Changing an antibody Fv against an AbiEii toxin

The target is the nucleotidyl transferase AbiEii toxin (type IV TA system) from Oribacterium sp. KHPX15.

Target sequence: MDLGVHNKLDIEQDEFCFDIAYDDEGASLLINSNEQMIAEKLKSLLRFGTLSSRYKDIFDIYYLSHHVNKSTMKKCFKTFIFDDPKMREKDLNGILRRLEMIFKDKLYVSHLNSNEVNWLEEDVDTVLSGIIAFIKKS

Starting heavy (HC) and light (LC) chains, each numbered sequentially: VH: EVQLVESGGGLVQPGGSLRLSCAASGFTYSVYSDHWVRQAPGKGLEWVAYIIPIFGLTYYADSVKGRFTISADTSKNTAYLQMNSLRAEDTAVYYCARLVVDPDNSFIVRLYWGQGTLVTVSS VL: DIQMTQSPSSLSASVGDRVTITCRASQSILRPLAWYQQKPGKAPKLLIYSASRLQSGVPSRFSGSRSGTDFTLTISSLQPEDFATYYCQQHYNGSRTFGQGTKVEIK

A model of the two together, with the target as the first chain:
């Protein structure tokens, strides 16, 4: 299962992202790091909560989380979430509290069990648990 | 060393109730699910219920829905199975199990088991 | 509930034999299929999850594969400690169901 490259290409077409604030080489507009994609997808989930219809992002975050640099991930959380004045989550604990509330919602979770959105073909319980474990480890 | 210890099994009449406990110790993983699996004498395995305590999500086998309730007390690191309206076919050894996701080893799934506790439902 | 049809119900084999056990799901379950080993009087032991992922500490002679709704557990060279009963178990979308079990006995 090697879907990382294809997912990046799909994401770049639909969710154009900047390099992080410390990149002075100008816009490398077709390149997103795994860490940046995780942060942006997570940001969308945090904004919309259980009203989000971006169910595939759950599986993207889980998959991408296996391939991150820890230091870069921390920088991306800070840049794209903690330092964003529109976001309520100011640290990892804020993210965790919000995700726990979202993942408690049985209706939201039921949408994740669709073959249509579960492109990883993984057990949803494992995916949700893995995301929480990933955030706690960061 | 990790350990799961079941308790609360015993003899009960049909229609009666029992509460099983699964006390966990030695676990350092922060994310897990707790499960009950039963095995009738001389028969195969049946998954009964599980809970993901951090989410409060619960699942039940069709054979026990409406009669059994799984719960957790995370402050005591203990899961419970409340069994009501017991029937002869509920007679089994009940195992608890804990499934963890290990973030330090590429999110490998690990499954730990207790020793089992016998529930006998008989007149 | 999703039915898991496991075959054979029992088999006899010698040390060193290649052993194959199959399990068929009554509907598509994607990859969430586990294999367990159980010895008399003991709790089950997880061998494989997600069809083919070997659990930590399980010998590499155990392997799992999937073709559609058919799942296979293979023991490449049977060892004395492998005589046991084996169960498949689907773990798709919250529900969990076991196959009937396969007893592997010494010939």
């Amino acid at each position: 299962m090697d879907l990382g490259v294809h997912n990046k290409l799909d994401i770049e077409q639909d969710e154009f992202c900047f390099d992080i604030a410390y990149d002075d080489e100008g816009a490398s507009l077709l390149i997103n790091s795994n860490e940046q994609m995780i942060a942006e997808k997570l940001k969308s989930l945090l904004r919309f909560g259980t009203l989000s219809s971006r169910y595939k992002d759950i599986f993207d975050i889980y998959y991408l989380s296996h391939h991150v640099n820890k230091s870069t991930m921390k920088k991306c959380f800070k840049t794209f979430i903690f330092d964003d004045p529109k976001m309520r989550e100011k640290d990892l604990n804020g993210i965790l509290r919000r995700l726990e509330m979202i993942f408690k919602d049985k209706l939201y979770v039921s949408h994740l069990n669709s073959n249509e959105v579960n492109w990883l073909e993984e057990d949803v319980d494992t995916v949700l648990s893995g995301i929480i474990a990933f955030i706690k480890k960061s | 060393e990790v350990q799961l210890v079941e308790s609360g099994g015993g003899l009960v009449q049909p229609g009666g109730s029992l509460r099983l406990s699964c006390a966990a110790s030695g676990f350092t993983y922060s994310v897990y699910s707790d499960h009950w699996v039963r095995q009738a004498p001389g028969k195969g395995l049946e998954w009964v219920a599980y809970i993901i305590p951090i989410f409060g999500l619960t699942y039940y086998a069709d054979s026990v829905k409406g009669r059994f309730t799984i719960s957790a007390d995370t402050s005591k690191n203990t899961a419970y199975l409340q069994m009501n309206s017991l029937r002869a076919e509920d007679t089994a050894v009940y195992y608890c199990a804990r499934l963890v996701v290990d973030p330090d080893n590429s999110f490998i799934v690990r499954l730990y088991w207790g020793q089992g506790t016998l529930v006998t439902v008989s007149s | 509930d999703i039915q898991m049809t496991q075959s054979p119900s029992s088999l006899s084999a010698s040390v060193g034999d290649r052993v194959t056990i199959t399990c068929r799901a009554s509907q598509s379950i994607l990859r969430p299929l586990a294999w367990y080993q159980q010895k008399p009087g003991k709790a089950p032991k997880l061998l494989i999850y997600s069809a083919s992922r070997l659990q930590s500490g399980v010998p590499s002679r155990f392997s799992g594969s999937r073709s559609g709704t058919d799942f296979t557990l293979t023991i490449s060279s049977l060892q004395p400690e492998d005589f046991a009963t084996y169960y498949c178990q689907q773990h798709y979308n919250g529900s969990r169901t076991f196959g009937q079990g396969t007893k592997v006995e010494i010939k």

Every structure and binding verdict here is a computed prediction, not a measurement.

Problem: Is predicted binding tighter, looser or the same with HC S106P and LC P32V?

Solution: Tighter. In CDR-H3, HC S106 only grazes target H66, whereas proline rests against H66 and G130 and makes a backbone hydrogen bond to Y62. Its neighbour HC F107 trades target F134 for Y62 and Y63. In CDR-L1, LC V32 keeps the contact with target D123 but loses E122. Proline may steady the H3 loop, though neither change is tested alone. This mutant becomes the working design.

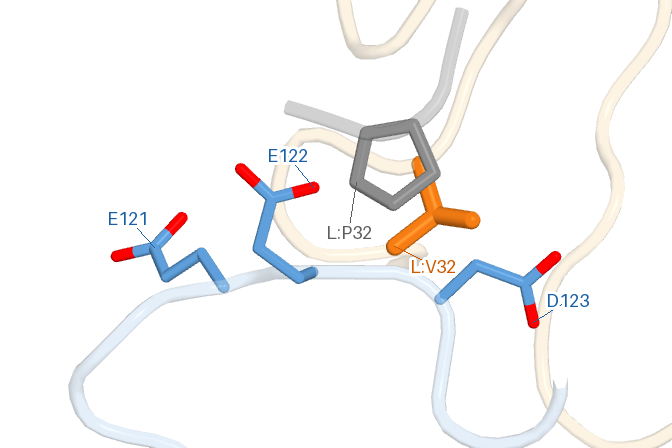
LC P32V near target E121, E122 and D123, with the old side chain gray, the new one orange and target residues blue. Throughout, dashed lines are the polar contacts of just the one model drawn; only those that persist from model to model count as bonds in the text.

Problem: Is the Fv predicted to bind better with HC V101P/P106I/F107D and LC R53K?

Solution: No, far worse, and no reliable bound structure emerges. The changes replace CDR-H3 residues that touch target S129, Y62, Y63, H66 and G130, plus a CDR-L2 arginine paired with E122. Swapping an aromatic ring for a charge at HC 107 may be costly, but the blame cannot be assigned.

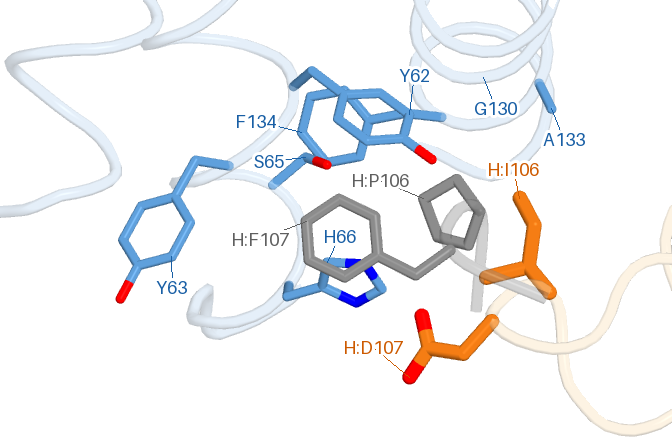
HC P106I/F107D laid onto the earlier pose, near target Y62, Y63 and H66.

Problem: Does LC L30V reduce the predicted hold on the target?

Solution: Yes, the hold is reduced. This CDR-L1 leucine lies across target loop residues N115, N118 and E121. Valine touches only E121, and LC R31 loses its backbone hydrogen bond to that residue. The shorter side chain seems unable to span the patch.

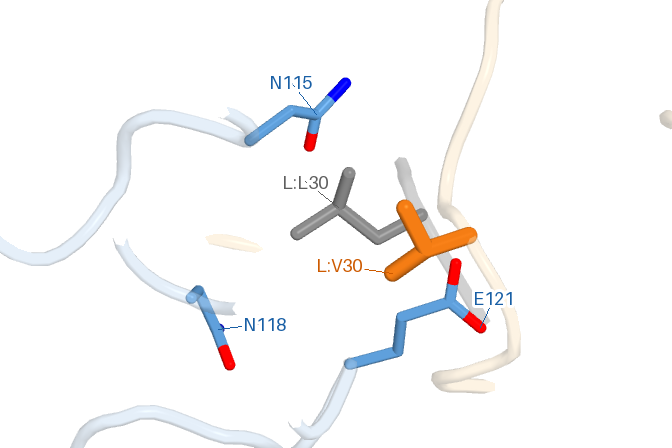
LC L30V beside target N115, N118 and E121.

Problem: How would you characterise the computed effect of LC S28K?

Solution: Neutral: binding is about the same. The CDR-L1 serine just brushes target N115, and lysine finds no lasting partner, which suggests a peripheral position. The working design keeps serine.

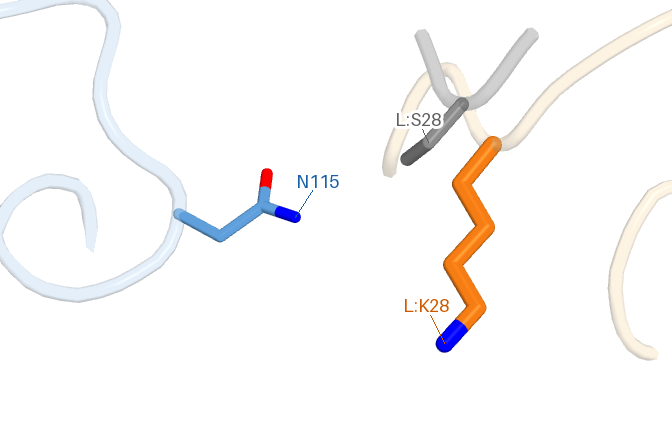
LC S28K near target N115.

Problem: Would HC I52N/F55Y/T58V with LC Y49S make modelled binding worse or better?

Solution: Far worse. In CDR-H2, HC N52 trades packing on target D125 for a hydrogen bond to S129. HC Y55 keeps F103 but shifts from L128 and I132 toward E100 and K104, while HC V58 retains the backbone bond to K106. The LC framework change removes hydrogen bonds to target D123 and T126, and LC R96 loses its salt bridge to D123. Both nonpolar and polar losses could contribute.

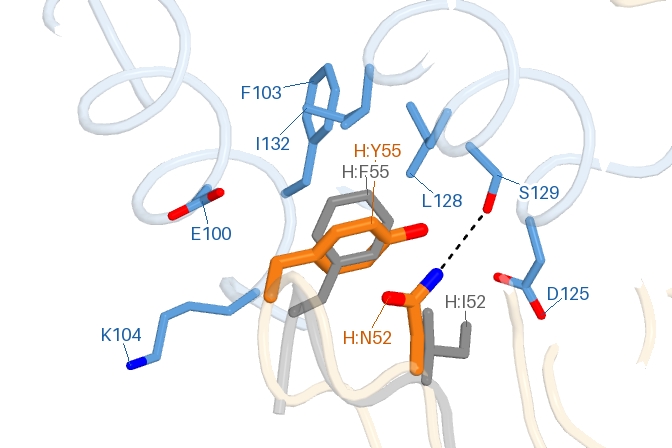
HC I52N/F55Y with target F103, D125, L128, S129 and I132.

Problem: What is the predicted verdict on HC D104E: tighter, looser or the same?

Solution: About the same. Either acid at this CDR-H3 position forms a salt bridge with target K137, whose flexible side chain probably accommodates both lengths. Aspartate stays.

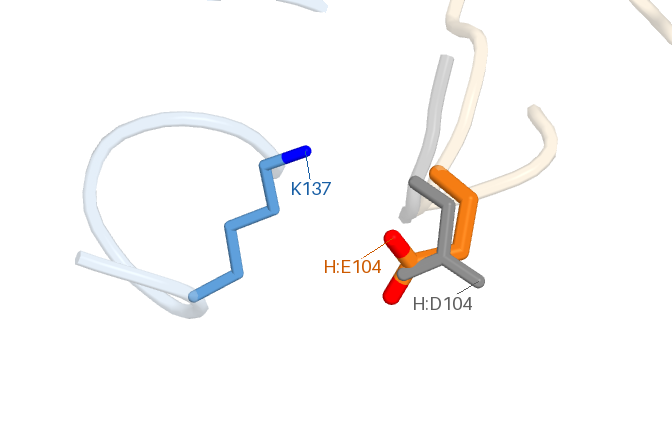
HC D104E and target K137.

Problem: Does the Fv bind better in the model with LC L30N?

Solution: No, worse. Asparagine hydrogen bonds to target N115 and still touches E121, but loses leucine's packing against N115 and N118. The backbone bonds from LC R31 to target E121 and HC T58 to target K106 also disappear. The new polar contact apparently does not replace leucine's fit.

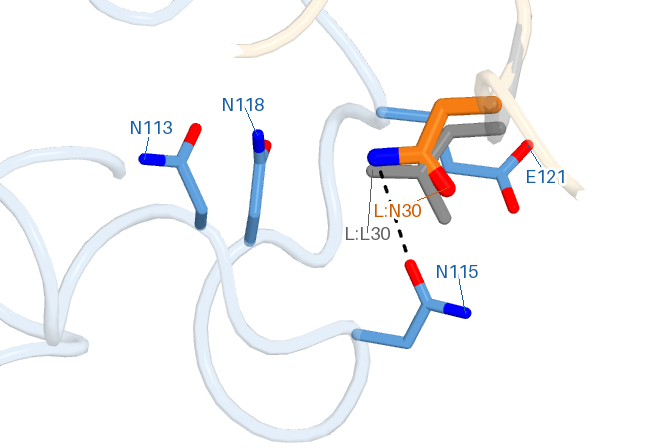
LC L30N among target N115, N118 and E121.

Problem: Is HC I54G expected to weaken the hold?

Solution: Yes, the hold weakens. The CDR-H2 isoleucine leans on target E100 and I132, while glycine scarcely reaches E100. HC V31 also loses touch with I132. Removing the side chain probably uncovers nonpolar surface and may loosen the loop.

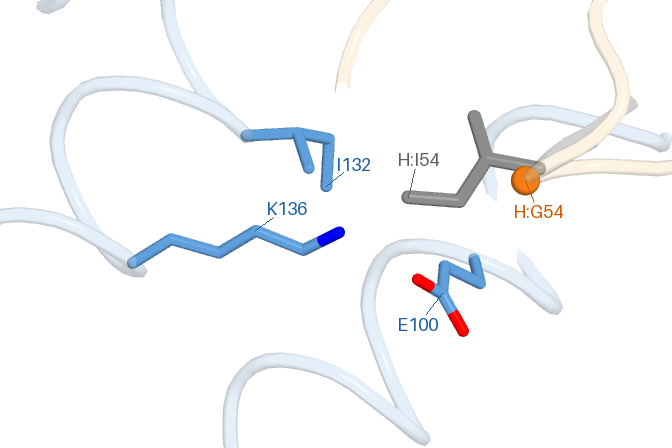
HC I54G near target E100, I132 and K136.

Problem: What effect is LC V32Y predicted to have on binding?

Solution: Strongly unfavourable, with no trustworthy placement on the target. Valine sits against target D123, as the original proline did. Both are compact, so a reasonable inference is that a tyrosine ring has no room here.

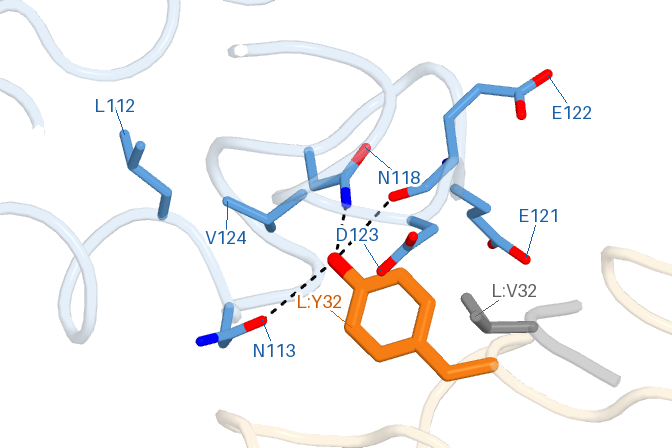
LC V32Y near target E121, E122, D123 and V124.

Problem: Would HC L111Q make predicted binding worse or better?

Solution: Better. Neither side chain at this CDR-H3 position makes a lasting target contact. Elsewhere, HC V101 gains target A133, HC P106 gains F134 and HC Y29 gains K136, while HC S30 and V31 lose K136 and HC Y50 loses its packing on D125. An indirect effect on loop shape is possible, but these mixed shifts do not explain the gain. The working design adopts Q111.

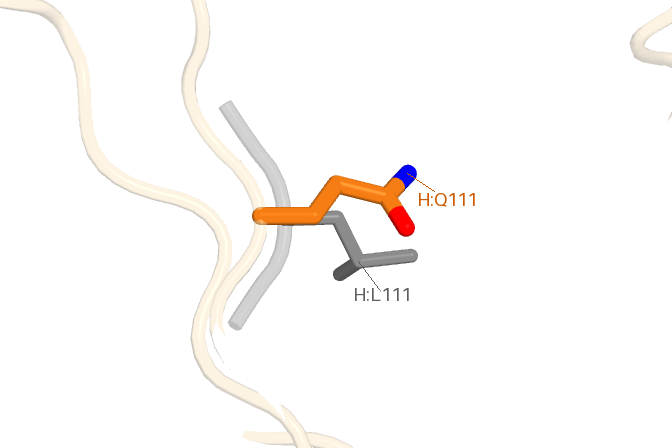
HC L111Q, with no target residue close enough to draw.

Problem: Is computed binding tighter, looser or the same with HC L57E/T58Y and LC S50R/H91N?

Solution: Far looser, and the model cannot settle on a complex. In the working design, HC L57 rests on target K104 and K106, HC T58 grazes K106, LC S50 hydrogen bonds to E122 and LC H91 touches D123. Glutamate near lysines and arginine near acids look complementary, yet that does not rescue this combination.

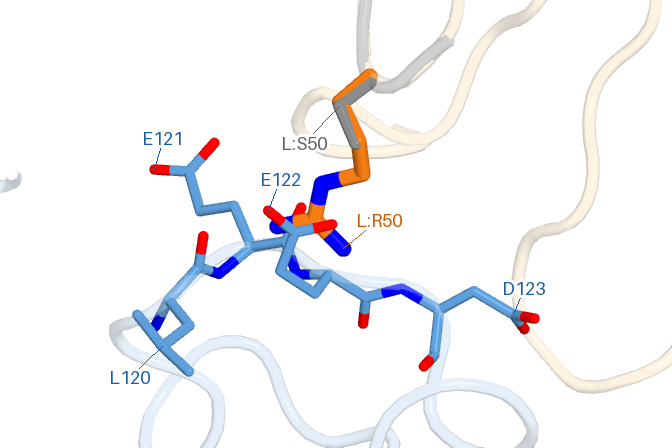
LC S50R laid onto the earlier pose, near target E121, E122 and D123.

Problem: Is the Fv expected to bind better with HC F55I and LC L30S?

Solution: No, far worse. HC I55 keeps target F103 and L128 and picks up K104, but loses E100 and I132. LC S30 retains only E121, as valine did. Some neighbouring contacts appear and others vanish. Shrinking two broadly packed side chains is the likely cost, although their shares are unknown.

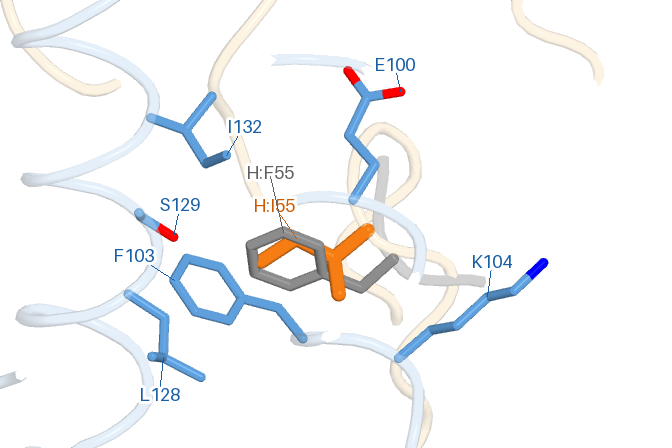
HC F55I with target E100, F103, L128 and I132.

Problem: Does HC P103A/N105E/I108T with LC S95T reduce the modelled hold?

Solution: No, the hold becomes firmer. In CDR-H3, HC P103 only skims target K137, whereas alanine settles against A133, where a small side chain plausibly fits well. HC E105 brushes target H66, and neither threonine, like the residues they replace, has a steady contact. HC P106 regains target H66, and HC T58 and F107 make backbone bonds to K106 and Y62, though some packing on I132, A133 and K136 goes. No single change can claim the credit, and all four enter the working design.

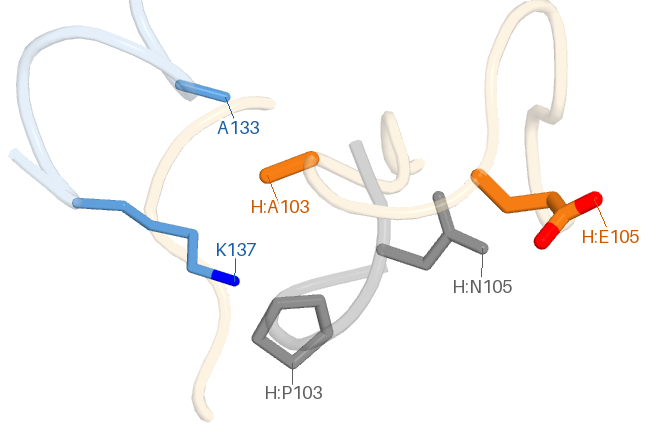
HC P103A/N105E near target A133 and K137, with the old binder laid onto the new pose.

Problem: How does HC I54R with LC H91E/Y92Q/N93T affect predicted binding?

Solution: Very unfavourably. HC R54 forms a salt bridge with target E100 but sits close to the positive K136. In CDR-L3, LC E91 replaces a hydrogen bond to target D123 with a like charge, and LC Q92 loses tyrosine's hydrogen bond and most of its contact with N113. LC T93 adds bonds to N113 and D125. Repulsion and the lost ring may outweigh these gains.

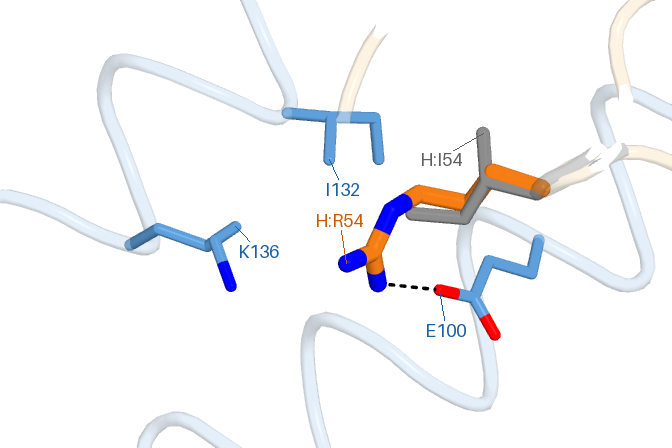
HC I54R with target E100, I132 and K136.

Problem: Would HC L57Y/P106Q with LC L30D/Y92W be worse or better in the model?

Solution: Far worse, with no dependable binding pose. All four original residues touch the target: HC L57 at K104 and K106, HC P106 at H66, LC L30 at its loop patch and LC Y92 at N113. An aspartate beside target E121 could be repelled, but the changes cannot be separated.

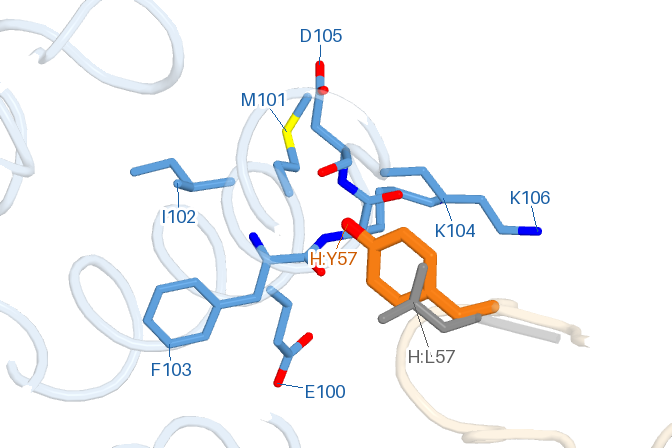
HC L57Y laid onto the earlier pose, near target F103, K104 and K106.

Problem: Does HC F55R give tighter, looser or the same predicted binding?

Solution: Far looser. Arginine still lies against target F103, L128 and I132, and adds a salt bridge to D125 and a hydrogen bond to the F103 backbone. However, it loses E100 and K104, and three hydrogen bonds disappear: HC Y50 to target D125, HC T58 to K106 and LC H91 to D123. This lone change suggests that the greasy patch suits phenylalanine much better than a charged side chain.

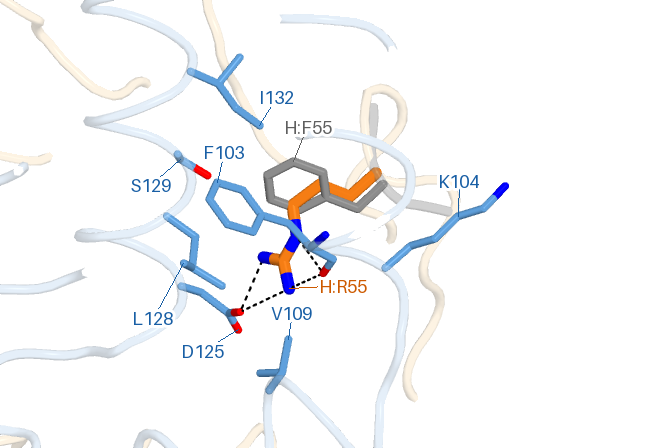
HC F55R among target F103, D125, L128 and I132.

Problem: Is binding predicted to improve with LC L30R?

Solution: No, it gets worse. Arginine hydrogen bonds to target N115 and forms a salt bridge with E121, but misses N118, and heavy chain contacts with K104 and K106 are lost. Every modelled replacement for this leucine loses N118, so shape may matter more here than added polar bonds.

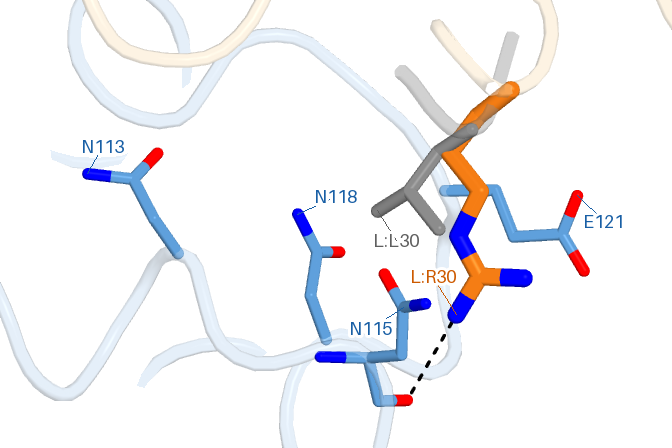
LC L30R with target N115, N118 and E121.

The best design overall carries HC P103A/N105E/S106P/I108T/L111Q and LC P32V/S95T. It is predicted to bind far better than the starting Fv, with a confidently modelled interface.

Final sequences: VH: EVQLVESGGGLVQPGGSLRLSCAASGFTYSVYSDHWVRQAPGKGLEWVAYIIPIFGLTYYADSVKGRFTISADTSKNTAYLQMNSLRAEDTAVYYCARLVVDADEPFTVRQYWGQGTLVTVSS VL: DIQMTQSPSSLSASVGDRVTITCRASQSILRVLAWYQQKPGKAPKLLIYSASRLQSGVPSRFSGSRSGTDFTLTISSLQPEDFATYYCQQHYNGTRTFGQGTKVEIK

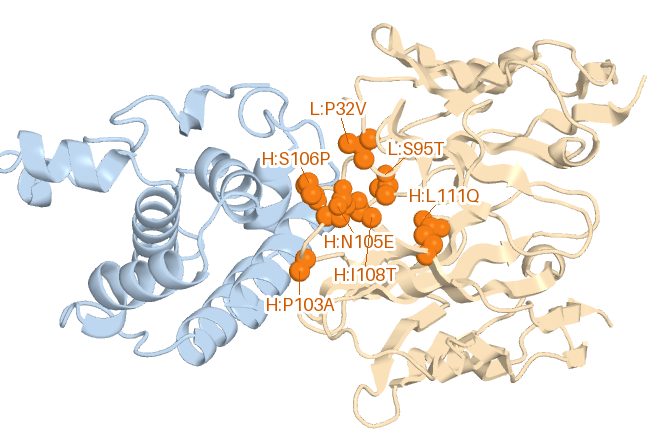
The final complex, with the target pale blue, the binder pale orange and side chains that differ from the start as orange spheres.

So what does this target want? On its helices, the predictions favor nonpolar CDR-H2 side chains: HC F55 over target F103, L128 and I132, supported by HC I54 at E100 and HC L57 along K104 and K106. Either acid at HC 104 can pair with target K137. The best CDR-H3 also has HC A103 against target A133, HC P106 against H66 and HC F107 against Y62, though these are never tested singly.

At the target's acidic loop, the predictions favor leucine at LC 30 and a compact residue at LC 32. Around them, the best design keeps LC R31, R53, R66 and R96 in salt bridges with target E121, E122 and D123, with hydrogen bonds from LC S50 to E122, LC H91 to D123, LC Y92 to N113 and HC Y50 to D125.

The predictions argue against glycine at HC 54, arginine at HC 55, tyrosine at LC 32 and replacing LC L30. Less certainly, they discourage placing acids beside the acidic loop. In these models, a new hydrogen bond or salt bridge repeatedly fails to make up for losing a side chain that already fits.